User: The target is a nuclear transport factor 2 family protein from Paenibacillus: MDNMQKEALIRQYIDAYNNFDIEGMLSVLHPNIVFRNYSNNVMEVETTGIEQFRQLARQGAKLFAQRCQTVEEIQAADSGMKATIEFEGVLADGMPNGLKAGSRINLKGLSLFEFKDGRISLIEDYS

The starting antibody Fv, numbered sequentially along each chain, is: VH: QVQLVQSGAEVKKPGASVKVSCKASGYSDTATTINWMRQAPGQGLEWMGWILTLFETEKYADKFQGRVTFTLDTSISTAYMELSRLRSDDTAVYYCARIYLFFSQLDYWGQGTLVTVSS VL: DVVMTQSPLSLPVTLGQPASISCRSSQSNSGSFGYNFVHWYLQKPGQSPQLLIYKNSFRVSGVPDRFSGSGSGTDFTLKISRVEAEDVGVYYCMQNIQNPITFGQGTKLEIK

Predicted complex (target, then binder):
């Protein structure tokens, strides 16, 4: 795959995310997809395969009434592509810590993507 | 609104074990970690480790490795922390705290469970 | 292990006056995207800790803007521009640049 094709898969994945389209997110993933989430370079979670990813994605979607990942930049990296992301979400429900339904959450992050057999085979999110 | 409710205070003898419960809504379907901390009387907070509730994956602080076990009972939405071979310096208030993956600023804590270890 | 050292450990303050709490780390807390992975909690009397400031300078939604965090690398400060009665309790800094997660010793803020 060339870099334009890789970027198209990433943008399709993010568009599905923004539309709460879990199956759309999965449609661009390799059956053996590995997902890793790092907070400050410490791995907090890893999923292997479509079913674990689906479960994680469904739970993540439940937090928000609205969510949007905005891609600020996509560029080639040693083993694939990297995307700098700005996230904005609106909480669906209140939290015991004083956050209310409708509260806005903002984050910046980096996602690394690898590819196999025309699909995304690895996603690593850093925040 | 979600919340964490911990089991009541316990008094134990040295060498015994204690199992603290932490009940919340929707543990089995929630992509969160449950962190366990403790606070000895008059002291600060100490992290013991966490469990990822969706897949029951655990991480233990080295200090507690081999003595602590985190488990889940998804049928009753309850996480457990079991600490074995108790010593007097294990006397503390034990806290569970739920953290949502990707949005750690959304954390919240249980009310705490006092465990007293005395002969 | 990363050692977090707070000062002062006891902080009596007159209502309406500013307060400042220092936290020094034994290692740099600079991480991903230049963020500093130092966080501030308040434990009010008889309550569980609650997160006030994450990644050094970001307030949790609903935390009053009189609370602010600053610093970088190894030296961090929590400031309260005008102390109110509801601010009493023990303040902790916490790092998660690496495991194990560690907390400072706590700073007890009291109204004098």
């Amino acid at each position: 795959m060339d870099n334009m094709q890789k970027e198209a898969l990433i943008r399709q994945y993010i568009d599905a995310y923004n539309n709460f389209d879990i199956e759309g997110m999965l449609s661009v993933l390799h059956p053996n997809i590995v997902f890793r989430n790092y907070s400050n370079n410490v791995m907090e979670v890893e999923t292997t395969g479509i079913e674990q990813f689906r479960q994680l994605a469904r739970q993540g979607a439940k937090l928000f009434a609205q969510r949007c990942q905005t891609v600020e930049e996509i560029q080639a990296a040693d083993s694939g592509m990297k995307a700098t992301i700005e996230f904005e979400g609106v909480l669906a429900d209140g939290m015991p810590n004083g956050l209310k339904a409708g509260s806005r959450i903002n984050l910046k992050g980096l996602s690394l993507f690898e590819f196999k057999d025309g699909r995304i085979s690895l996603i690593e999110d850093y925040s | 609104q979600v919340q964490l409710v911990q089991s009541g205070a316990e008094v134990k003898k040295p060498g015994a074990s204690v199992k603290v419960s932490c009940k919340a809504s929707g543990y089995s379907d929630t992509a969160t970690t449950i962190n366990w901390m403790r606070q000895a009387p008059g002291q600060g907070l100490e992290w013991m480790g966490w469990i990822l509730t969706l897949f029951e994956t655990e991480k233990y602080a080295d200090k507690f490795q081999g003595r602590v076990t985190f488990t889940l009972d998804t049928s009753i939405s309850t996480a457990y922390m079991e600490l074995s071979r108790l010593r007097s310096d294990d006397t503390a208030v034990y806290y569970c705290a739920r953290i949502y993956l990707f949005f750690s600023q959304l954390d919240y804590w249980g009310q705490g469970t006092l465990v007293t270890v005395s002969s | 292990d990363v050692v977090m050292t707070q000062s002062p450990l006891s902080l009596p303050v007159t209502l309406g006056q500013p307060a400042s709490i220092s936290c020094r780390s034994s290692q740099s807390n600079s991480g991903s995207f230049g963020y500093n992975f130092v966080h501030w909690y308040l434990q009010k009397p008889g309550q569980s800790p609650q997160l006030l400031i994450y990644k050094n300078s970001f307030r949790v939604s609903g935390v009053p803007d009189r609370f602010s965090g600053s610093g970088s690398g190894t030296d961090f400060t929590l400031k309260i521009s005008r102390v109110e009665a509801e601010d009493v309790g023990v303040y902790y800094c916490m790092q998660n640049i690496q495991n194990p997660i560690t907390f400072g010793q706590g700073t007890k803020l009291e109204i004098k």

Reply: Every structure and effect on binding described here comes from computation, not experiment.

User: Round 1 pairs VH F55->K with VL V60->P. The phenylalanine rests on target T47 and Q52, the valine on target L99. What is the expected effect on binding?

Reply: It is expected to diminish, so the starting design remains the template. Neither new residue can be placed reliably, leaving the cause unclear.

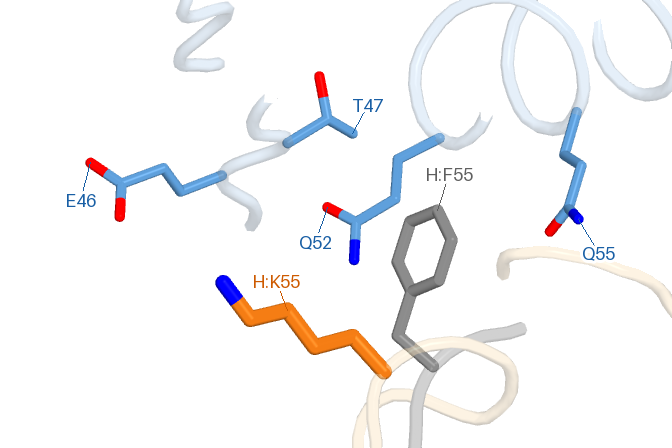
VH F55->K is overlaid on the earlier pose near target T47 and Q52, with the old side chain gray, the new orange and target residues blue. Dashes in these pictures mark polar contacts in a single prediction; some don't hold up in repeat predictions, and the text doesn't count them.

User: VH L54 contacts target Q55 and L56. Does VH L54->F improve binding?

Reply: No, predicted binding worsens. The ring may be too bulky, but the pose is too uncertain to tell.

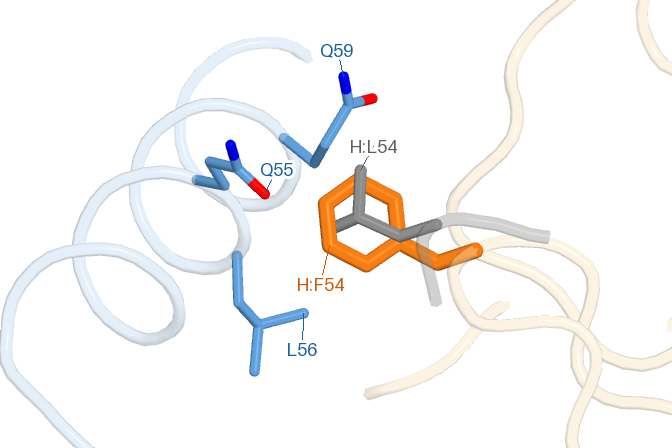
VH L54->F beside target Q55, L56 and Q59.

User: VH D29 grazes target Q59 and K62. True or false: VH D29->S binds about as well as the template?

Reply: False; it is predicted to bind far better and becomes the template. Serine hydrogen-bonds to the target Q59 backbone, and VH L54 and L101 gain contacts. A small, neutral donor probably suits this helix better than a carboxylate.

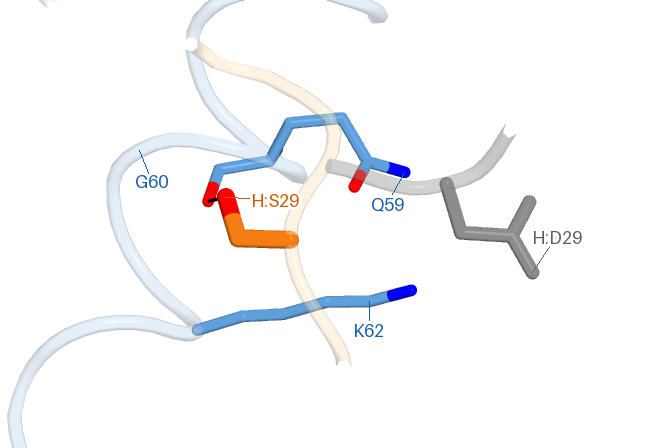
VH D29->S near target Q59 and K62, with the old binder overlaid on the new pose.

User: VH Y100 lies against target L63 and M95. What should VH Y100->H do?

Reply: It is expected to weaken binding greatly. No dependable pose emerges, though histidine may be too polar for these greasy neighbors.

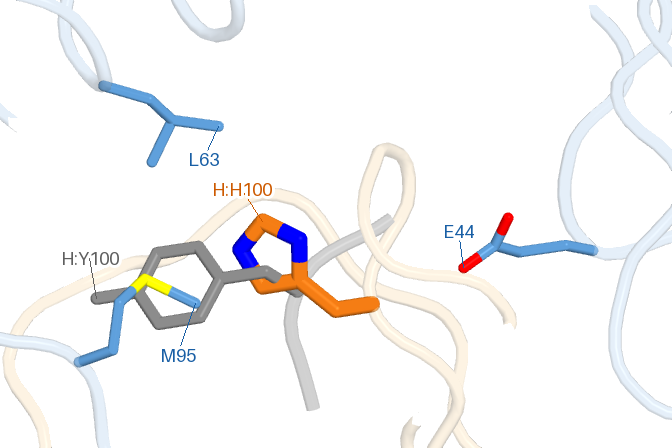
VH Y100->H near target E44, L63 and M95.

User: VH Y108 sits on target P96, and VL G31 brushes target N41. Does VH Y108->Q with VL G31->L help?

Reply: No, modelled binding is far worse. Leucine reaches target Y126, but glutamine only skims P96, and VH S29 and T30 lose their hydrogen bonds to target Q59. Those losses may outweigh the gain, with either substitution responsible.

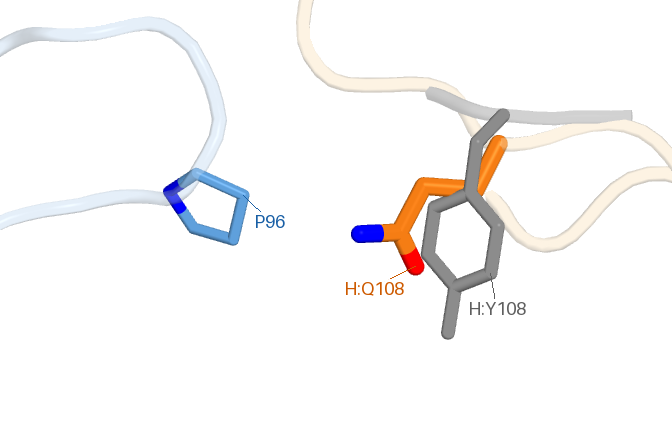
VH Y108->Q beside target P96, with the old binder overlaid on the new pose.

User: VH I99 has no stable contact, while VL I97 touches target N41. True or false: VH I99->K with VL I97->S leaves binding about equal?

Reply: False; predicted binding improves, and both enter the template. Lysine forms a salt bridge with target E44 and a hydrogen bond to N40, while serine only grazes target N40 through V42. Charge pairing is a plausible reason, though neither substitution is tested alone.

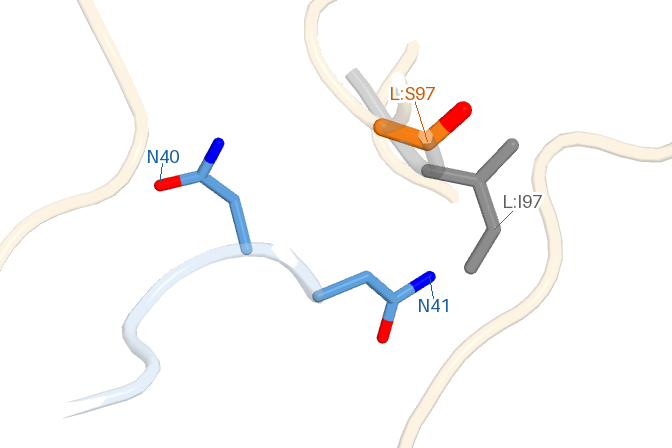
VL I97->S beside target N40 and N41.

User: The next round combines VH T32->V, VL G31->N and VL Y35->N. The threonine has no lasting contact, the glycine skims target N41, and the tyrosine skims target K108. What is expected?

Reply: Binding is expected to improve, and all three carry forward. VL N31 hydrogen-bonds to target N40 and the S127 backbone, VL N35 brushes target L107 and S127, and VH V32 stays unengaged. The new bonds may anchor the VL loop, but the credit cannot be divided.

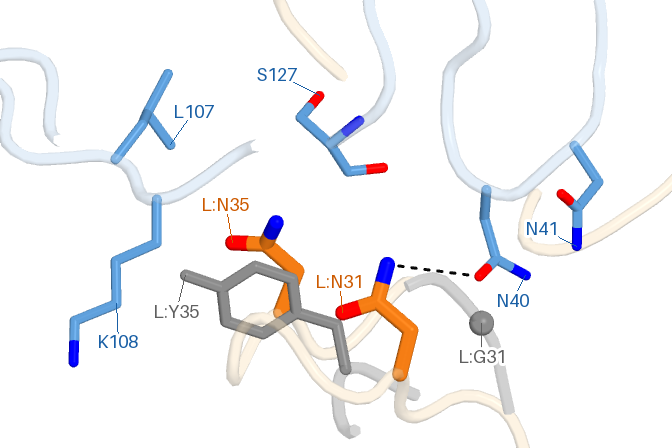
VL G31->N and Y35->N near target N40, K108 and S127.

User: VH F55 now covers target V45, T47, Q52 and Q55. Does VH F55->A improve binding?

Reply: No, it is predicted to be far worse. Alanine holds no steady contact, the pose shifts, and VL N31 loses its bond to target N40. A methyl group apparently cannot span strand and helix as the ring does.

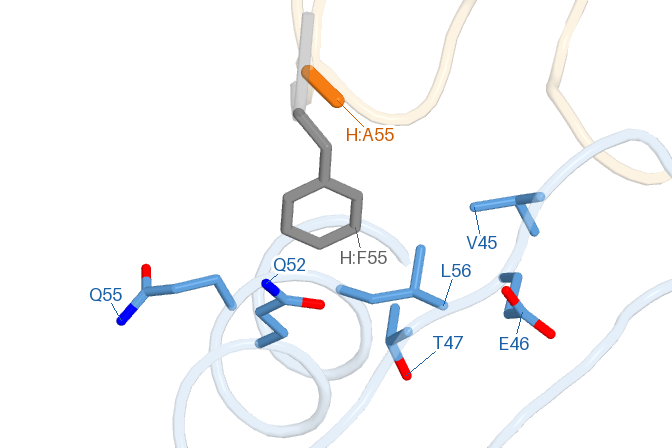
VH F55->A near target V45, T47, Q52 and Q55.

User: VH L101 meets target E44 and V45, and VH F103 meets target L63, L91 and L99. True or false: VH L101->W with VH F103->W roughly matches the template?

Reply: False; computed binding is far worse. VH W101 reaches target F35, N37, V45 and L56, and VH W103 adds target N97 and I105. However, VH L54, F55 and F102 each lose a contact, suggesting that the larger rings displace their neighbors.

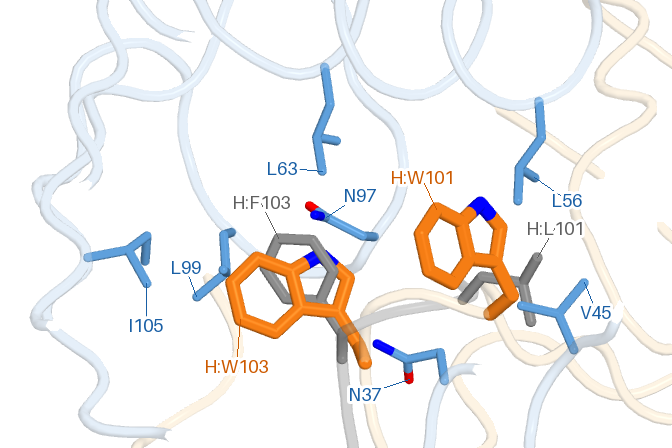
VH L101->W and F103->W among target N37, V45, L63 and L99.

User: VH T30 grazes target Q59, VH A31 rests on it, and VH Y100 contacts target L63 and M95. What should VH T30->D, A31->L and Y100->I do together?

Reply: Little change is expected, so the template stays. Aspartate contacts target Q59, leucine Q59 and L63, and isoleucine M95 and N97, while VH S29 loses its hydrogen bond. Leucine may compensate by covering the spot that tyrosine vacates.

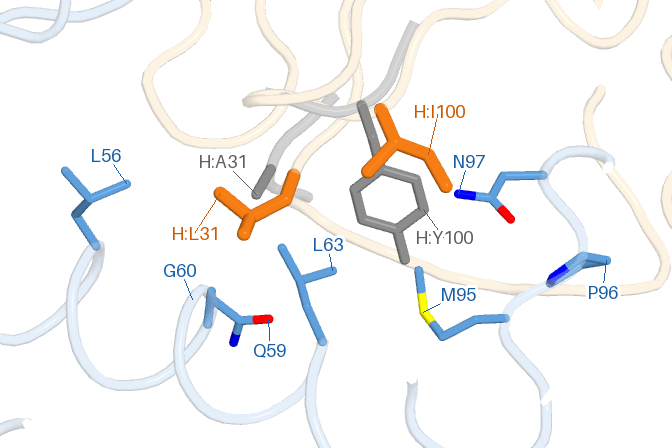
VH Y100->I and A31->L near target Q59, L63, M95 and N97.

User: VH S29 hydrogen-bonds to target Q59, and VL F33 spans target K108, G109, L110, Y126 and S127. Does VH S29->L with VL F33->I help?

Reply: No, predicted binding weakens. Leucine finds no steady partner, isoleucine misses target L110 and Y126, and VL N31 loses its bond to target N40. Lost hydrogen bonds and reduced coverage could both matter.

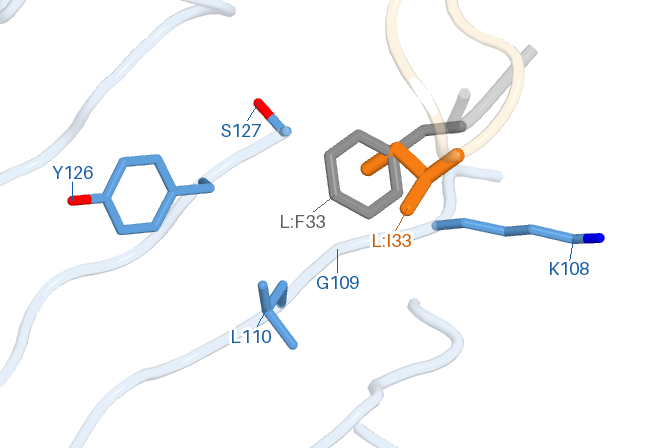
VL F33->I near target K108, L110 and Y126.

User: VH Y108 touches target N97, VL F33 covers those same strands, and VL Y54 meets target L99. True or false: VH Y108->E, VL F33->S and VL Y54->F together are about neutral?

Reply: False; modelled binding is worse. VL F54 keeps target L99, but glutamate disengages and serine retains only target K108. Lost aromatic packing is a likely cause.

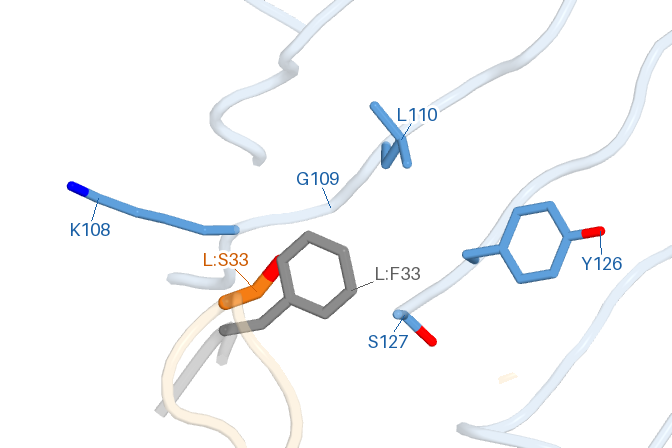
VL F33->S near target K108, L110 and Y126.

User: VH D107 contacts target N97, VL F37 contacts target N40, and VL Q98 brushes target V42. What is expected from VH D107->G, VL F37->Y and VL Q98->R?

Reply: Essentially no effect is predicted, so none is kept. Glycine's backbone hydrogen-bonds to target N97, tyrosine adds target S39 and a bond to the S127 backbone, and arginine meets target N41. VL N31 and S97 lose their bonds to target N40, perhaps cancelling the gains.

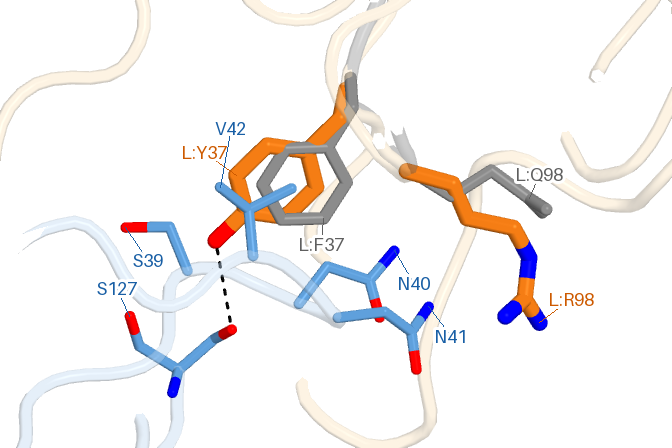
VL F37->Y and Q98->R near target S39, N40, N41 and S127.

User: VH F55 covers target V45, T47, Q52 and Q55, and VH K99 pairs with target E44. Does VH F55->P with VH K99->N improve binding?

Reply: No, it is predicted to be far worse. Proline touches only target E46, and asparagine scarcely reaches E44. Removing the ring and the salt bridge together probably explains the drop.

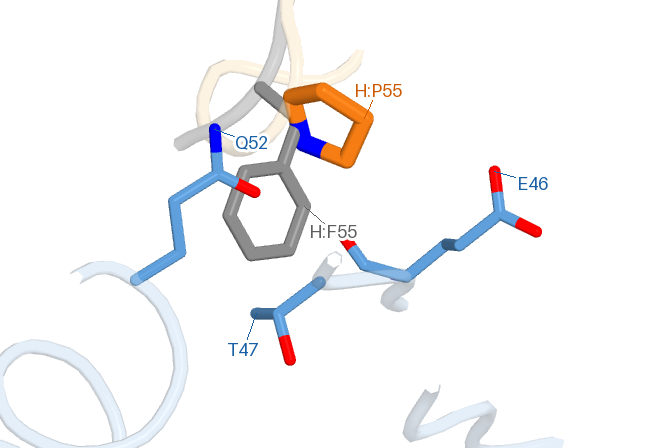
VH F55->P near target E46, T47 and Q52, with the old binder overlaid on the new pose.

User: VH L52 touches target V45, VH L54 target L56 and Q59, and VH Y100 target L63 and M95. True or false: VH L52->Y, L54->H and Y100->M together roughly match the template?

Reply: False; computed binding is far worse. Tyrosine keeps target V45, histidine meets Q55 and L56, and methionine meets L63 and L91. The pose shifts and VH F55 and F102 each lose a contact, suggesting a poorer fit that cannot be traced to one substitution.

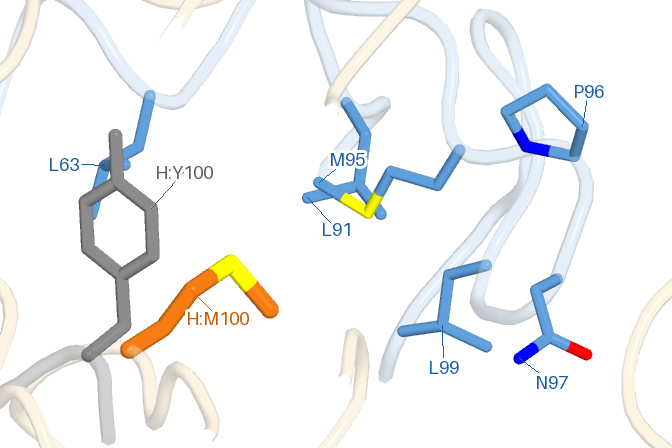
VH Y100->M near target L63, L91 and M95.

User: Which design ranks highest, and what does this target want?

Reply: The template carrying VH D29->S, T32->V and I99->K with VL G31->N, Y35->N and I97->S is predicted to bind far better than the start: VH: QVQLVQSGAEVKKPGASVKVSCKASGYSSTAVTINWMRQAPGQGLEWMGWILTLFETEKYADKFQGRVTFTLDTSISTAYMELSRLRSDDTAVYYCARKYLFFSQLDYWGQGTLVTVSS VL: DVVMTQSPLSLPVTLGQPASISCRSSQSNSNSFGNNFVHWYLQKPGQSPQLLIYKNSFRVSGVPDRFSGSGSGTDFTLKISRVEAEDVGVYYCMQNSQNPITFGQGTKLEIK

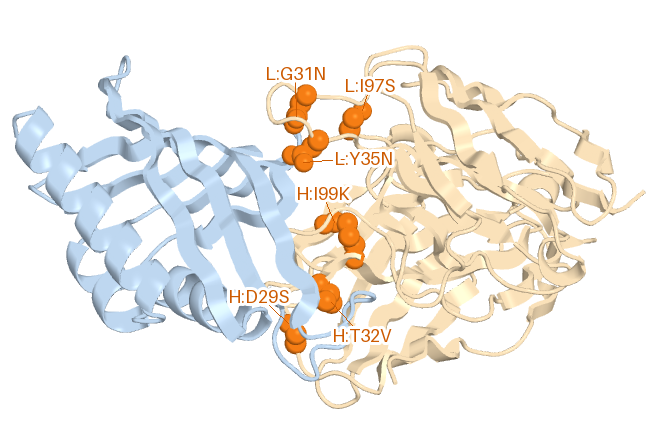
The final complex, with the target pale blue, the binder pale orange and side chains that differ from the start as orange spheres.

The predictions favor a hydrophobic center: an aromatic ring at VH 55, leucines at VH 52, 54 and 101 around target V45 and L56, VH F102 against target N37 and L56, and VH Y100 and F103 on target L63. They also appear to favor rings at VL 33, across target L110 and Y126, and at VH 108, beside target N97.

Around this packing, they favor a small hydrogen-bond donor at VH 29 for target Q59, a positive charge at VH 99 for target E44, and an amide at VL 31 for target N40 and S127. Of those three, only the serine is supported by a single substitution.

They disfavor removing the VH 55 ring, placing histidine at VH 100, and enlarging VH 54 or the VH 101 and 103 pair. New contacts seem to bring little when they cost existing ones.